Nanobody replacements at the ArsD interface

The target is the arsenical resistance operon transcriptional repressor ArsD, from Pseudomonadota: MKKIEIFDPALCCSTGVCGATPDDELVRMAGIVESLKKKGYPVTRYNLGQEPAKFAENTLVKNLLEAEGSSALPIVIIDEVIAFSKSYPQEKDLLALL

Starting nanobody, numbered sequentially: QVQLQESGGGLVQPGGSLRLSCAASGSTSRIAQVGWYRQPPGKQREWVATIYIIPGERYADSVKGRFAISRDNAKNTVYLQMNDLKPEDTAVYYCNAATRRSDSWGQGTQVTVSS

This is the structural model for those sequences.
Amino acid sequence: MKKIEIFDPALCCSTGVCGATPDDELVRMAGIVESLKKKGYPVTRYNLGQEPAKFAENTLVKNLLEAEGSSALPIVIIDEVIAFSKSYPQEKDLLALL
Amino acid sequence: QVQLQESGGGLVQPGGSLRLSCAASGSTSRIAQVGWYRQPPGKQREWVATIYIIPGERYADSVKGRFAISRDNAKNTVYLQMNDLKPEDTAVYYCNAATRRSDSWGQGTQVTVSS
Repeated sequence: MKKIEIFDPALCCSTGVCGATPDDELVRMAGIVESLKKKGYPVTRYNLGQEPAKFAENTLVKNLLEAEGSSALPIVIIDEVIAFSKSYPQEKDLLALL
Repeated sequence: QVQLQESGGGLVQPGGSLRLSCAASGSTSRIAQVGWYRQPPGKQREWVATIYIIPGERYADSVKGRFAISRDNAKNTVYLQMNDLKPEDTAVYYCNAATRRSDSWGQGTQVTVSS
């Protein structure tokens, strides 16, 4: 099964600094992640506010953040390549790459 | 171990075009993205464009609409088509090939835009 890594921005709803619909996208993406896990895909999520070292350890993520800043987040990596950035993908688009 | 060789630089008049090539050799199967960077005279290196192994290109704002990045997987080569060149595009252009764990840089190719 292809490995999926999701690099989430530091923004969260508890701080009140999130954008207009950050909770809606987080809920939607959580549903996608749960569906993928039920299908047997290994899925890991990292939060920039909690796990900044994980963002530096991945050269692809580090390079994209250096180029575009935090606006590159969220980043979705599938089998060690960047598949999506700037926004969370729709489930169908993510499944098409699996 | 990945080795990169840039080519295609040169002298061009404003408004002209050049196509840069970045040929990769060695252990290329893990390369996940290739980017172009440039270092103008007396300035820090800056990002220009990146192409990912899953379809997608990103461009710095200063080059959007003028530059196009593409790849030929059979040749392990990434191209940067540079159109409508301006004096501020004068720089040494470097390619960077990245895996999840590391990246490699080429030696650079000089692009000079001058009347």

Every structure and every effect on binding here is a computational prediction, not a measurement.

The binder's Q33 (CDR1) rests on target L60, while P55 (CDR2) has no lasting contact. Which binds more tightly, the Q33→E/P55→I mutant or the starting design? Prediction: the starting design. The mutant cannot be placed reliably; a charge beside leucine may be costly.

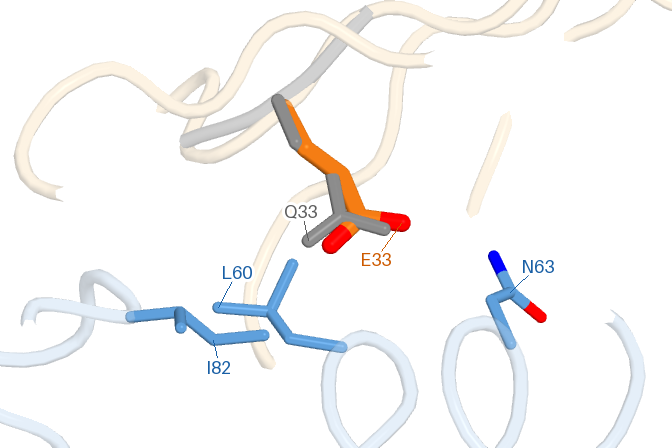
Q33→E, overlaid on the earlier pose, near target L60, N63 and I82, with old side chains gray, new ones orange and target residues blue. Each close-up shows one of several predicted models, with close polar atoms joined by dashes; the text counts only contacts that most of the models share.

I53 (CDR2) touches target V81. R100 (CDR3) forms a salt bridge with target E5, touches N58 and E80, and hydrogen-bonds to T59. True or false: I53→W/R100→K would outperform the starting design. Prediction: false, it underperforms. Its pose is uncertain. Lysine keeps the charge, so shape or hydrogen bonding may be at fault.

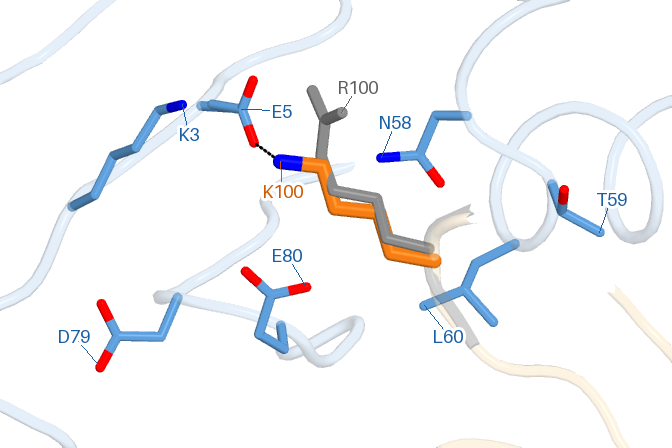
R100→K near target E5, N58, T59 and E80.

A32 (CDR1) lies against target L60 and V81. Would A32→W/R100→N hurt binding? Prediction: yes, it hurts. No dependable pose emerges. Tryptophan may crowd alanine's spot, or asparagine may fall short of target E5.

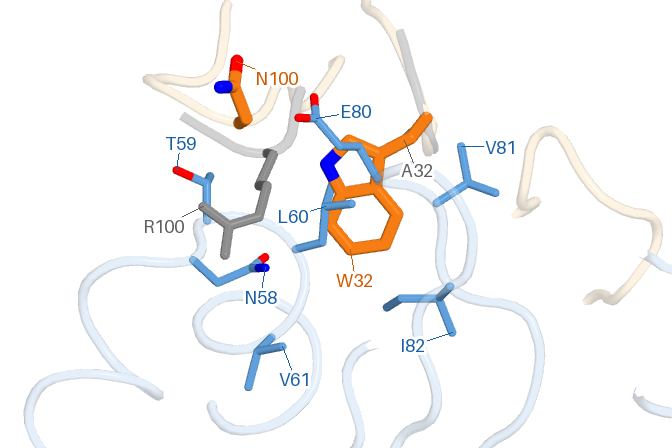
A32→W/R100→N, overlaid on the earlier pose, near target N58, L60, E80 and V81.

R58 (CDR2) touches target E68 and hydrogen-bonds to S85; T99 (CDR3) grazes target T59 and L60. Would binding be better or worse after R58→Y/T99→H? Prediction: worse. The binder's placement is unclear, though either ring might fit poorly.

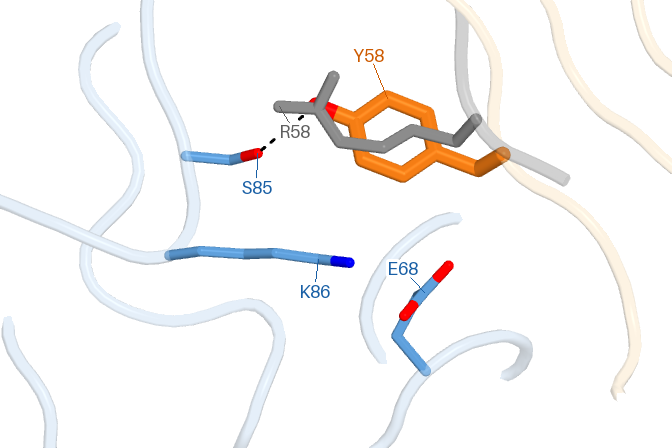
R58→Y near target E68, S85 and K86.

Y52 (CDR2) leans on target I82, and A98 (CDR3) brushes target T59, L60 and N63. Would Y52→G/A98→G disrupt binding? Prediction: yes, binding suffers. The pose is unresolved. Two glycines remove packing surface and may loosen the loops.

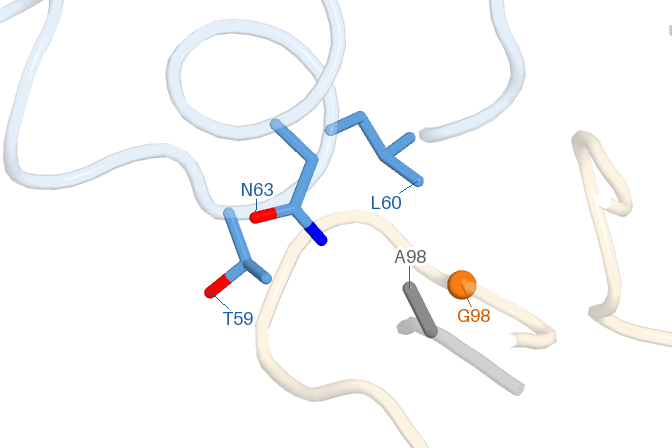
A98→G near target T59, L60 and N63.

R101 and S102 (CDR3) hydrogen-bond through their backbones to target T59. Could R101→V/S102→P weaken the interaction? Prediction: yes, it likely does. No trustworthy pose results. Proline lacks an amide hydrogen and may distort this stretch.

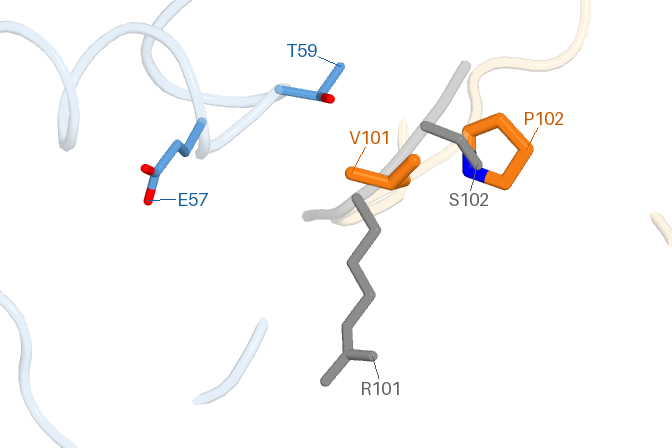
R101→V/S102→P near target E57 and T59.

I53 touches target V81, while D103 (CDR3) touches target T59 and hydrogen-bonds to N63. Which binds more tightly, I53→V/D103→Y or the starting design? Prediction: the starting design. The mutant's position is uncertain. Valine is a modest change, making the bulky tyrosine the likelier culprit.

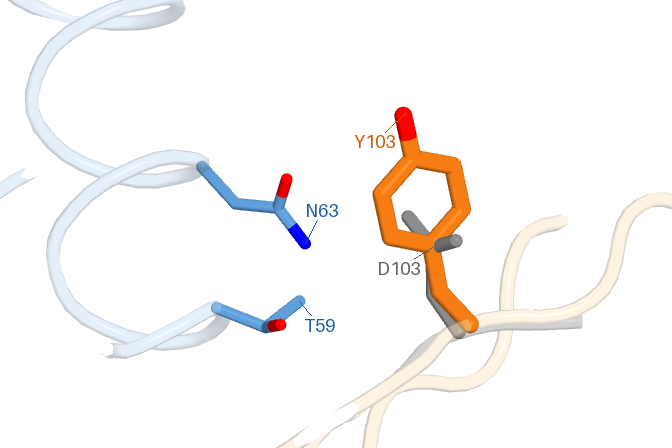
D103→Y near target T59 and N63.

Beside I53, I54 (CDR2) covers target V81, A83 and L97. True or false: I53→T/I54→L would outperform the starting design. Prediction: false, the two roughly tie, and the starting design stays. L54 keeps target V81 and A83 but not L97, T53 has no stable contact, and D103 loses its bond to target N63. These contacts appear individually dispensable.

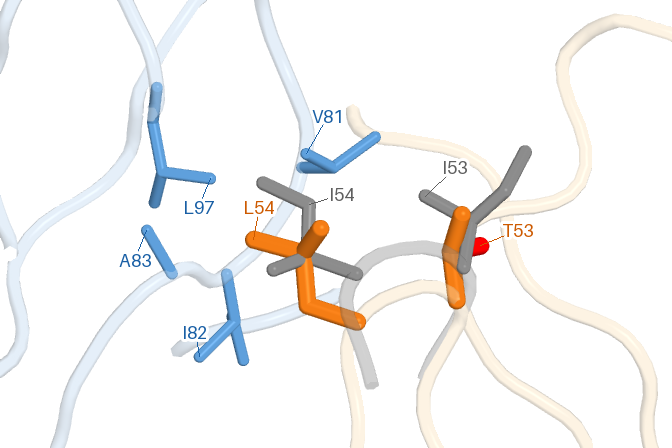
I53→T/I54→L near target V81, I82, A83 and L97.

A32 sits on target L60 and V81, and R100 reaches target E5. Would A32→M/R100→H hurt binding? Prediction: yes. The complex is poorly defined. Again, crowding at binder position 32 or a shorter reach at 100 could explain it.

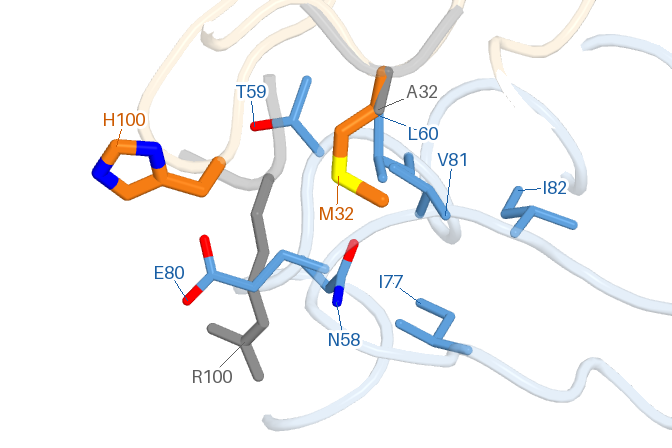
A32→M/R100→H, overlaid on the earlier pose, near target N58, L60, E80 and V81.

R58 meets target E68 and S85, and R101's backbone bonds to target T59. Is binding better or worse after R58→W/R101→N? Prediction: worse, apparently. There is no reliable pose. A large ring may suit this polar patch badly, or CDR3 may shift.

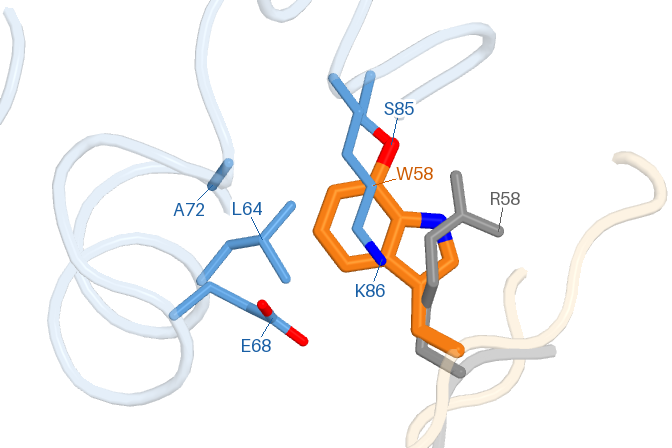
R58→W near target E68, S85 and K86.

Y52 contacts target I82, and R58 contacts target E68 and S85. Would Y52→E/R58→G disrupt binding? Prediction: no, it greatly enhances binding, and this mutant becomes the best design so far. E52 still touches target I82, G58 has no lasting contact, and Q33 gains hydrogen bonds to target N63 and the L60 backbone. I54 loses target L97, and D103 its bond to N63. The binder may settle differently, but the contacts do not readily explain so large a gain.

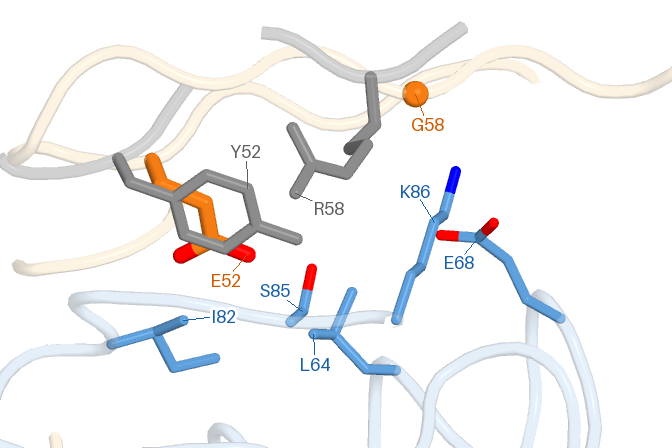
Y52→E/R58→G near target L64, E68, I82 and S85.

In this design N96 (CDR3) hydrogen-bonds to target N63, and R100 forms salt bridges with target E5 and E80. Could N96→Y/R100→H weaken the interaction? Prediction: yes, severely. The pose becomes uncertain. Both replacements put rings in place of polar side chains, possibly breaking those bonds.

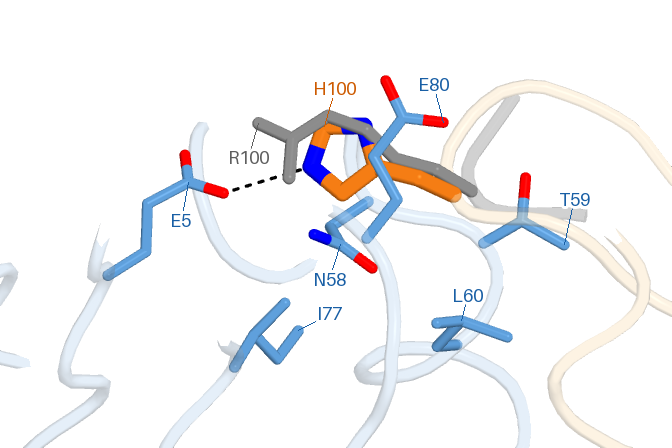
R100→H near target E5, N58, T59 and E80.

Q33 now bonds to target N63 and the L60 backbone, while D103 touches target T59. Which binds more tightly, Q33→E/D103→E or the best design so far? Prediction: the latter, by far. The mutant finds no clear pose. Glutamate cannot donate hydrogen bonds as glutamine does, though the longer side chain at 103 may also interfere.

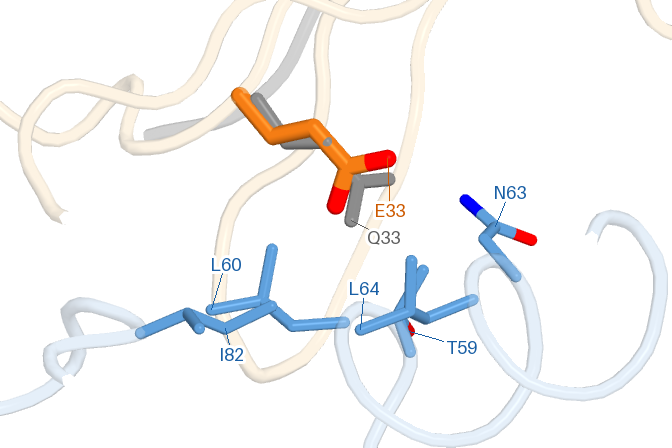
Q33→E near target L60, N63 and L64.

R101 and S102 still hold target T59 through their backbones. True or false: R101→L/S102→A would outperform the best design so far. Prediction: false, it falls far short. Its placement is unreliable. Even without proline, nonpolar side chains here may change the loop shape that presents the backbone.

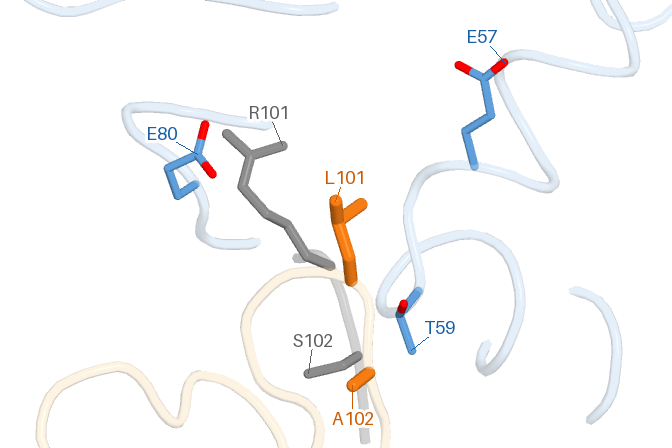
R101→L/S102→A, overlaid on the earlier pose, near target E57, T59 and E80.

Neither P55 nor G58 keeps a contact with the target. Would P55→I/G58→R hurt binding? Prediction: no, it should help, and both replacements are carried forward. I55 lies along target strand residues I82, A83 and F84. The restored R58 forms a salt bridge with target E68 and bonds to S85, despite the nearby positive K86. A32 loses target V81, and E52 eases off I82. New hydrophobic and polar contacts may both contribute, which also suggests Q33→E was the first mutant's problem.

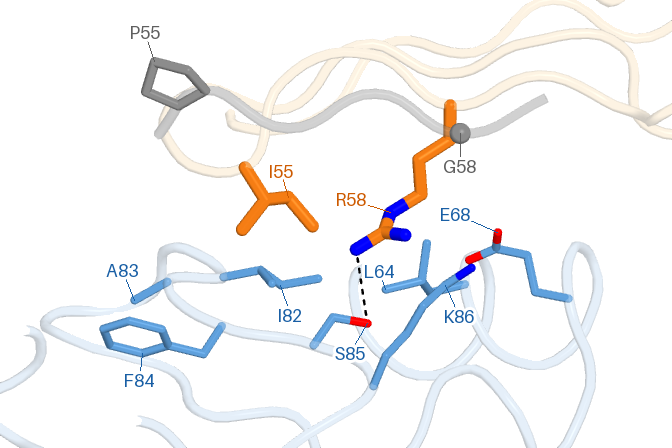
P55→I/G58→R near target E68, I82, A83, F84 and S85.

E52 now only skims target L64 and I82, while R100 pairs with target E5. Is binding better or worse after E52→F/R100→Q? Prediction: better, and this becomes the best design so far. F52 settles against target L64 and I82. Q100 hydrogen-bonds to target E5 and N58, adds contact with L60, and keeps the T59 bonds. I54 regains target L97 and D103 its bond to N63, while Q33 loses its own N63 bond. Phenylalanine probably suits the nonpolar patch, and glutamine seems to manage without a charge, but their effects cannot be separated.

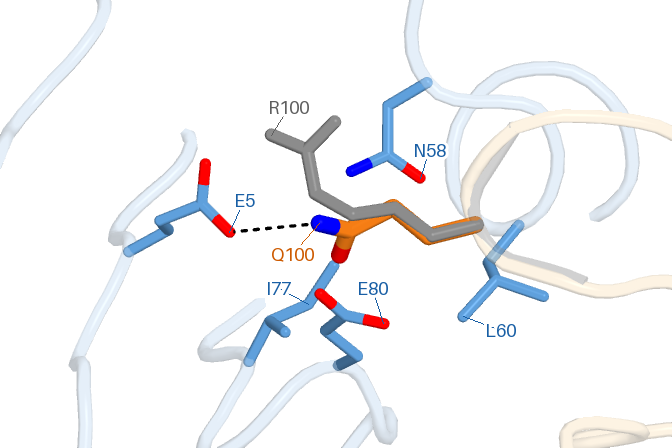
R100→Q near target E5, N58, L60 and E80.

R58 engages target E68, S85 and K86, and T99 lightly touches target T59 and L60. Would R58→L/T99→V disrupt binding? Prediction: yes, badly. The pose is unresolved. Since glycine was tolerated at binder position 58, nonpolar bulk beside charged residues may matter more than losing arginine; valine could also contribute.

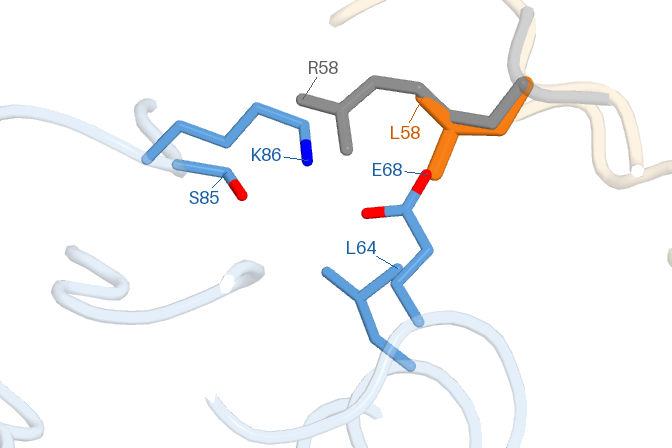
R58→L, overlaid on the earlier pose, near target E68, S85 and K86.

The best design overall carries Y52→F/P55→I/R100→Q. It is predicted to bind far better than the starting design, with a confidently modelled interface.

Final sequence: QVQLQESGGGLVQPGGSLRLSCAASGSTSRIAQVGWYRQPPGKQREWVATIFIIIGERYADSVKGRFAISRDNAKNTVYLQMNDLKPEDTAVYYCNAATQRSDSWGQGTQVTVSS

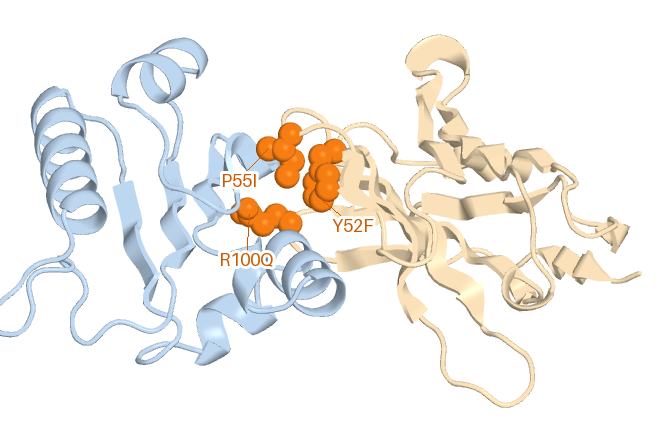
The final complex, with the target pale blue, the binder pale orange and side chains that differ from the start as orange spheres.

What does ArsD want from a binder? The predictions favor hydrophobic CDR2 side chains against the target's V81–F84 strand and nearby L64 and L97, supplied here by F52, I53, I54 and I55. Along the target's helical face, they favor a small A32 and a neutral Q33 at L60, framework W47 at A67 and E68, and D103 at N63. They also favor keeping the backbone of binder residues 100–102 bonded to target T59, with a polar side chain at 100, glutamine or arginine, that reaches target E5. Binder R58 complements target E68 and S85, although glycine was tolerated, and binder R30 pairs with target E80.

The predictions disfavor mutants with bulk at binder position 32, glutamate at 33, aromatics or leucine at 58, lysine, asparagine or histidine at 100, or changes at 101–103. All replacements were made in pairs, so each individual preference remains an inference.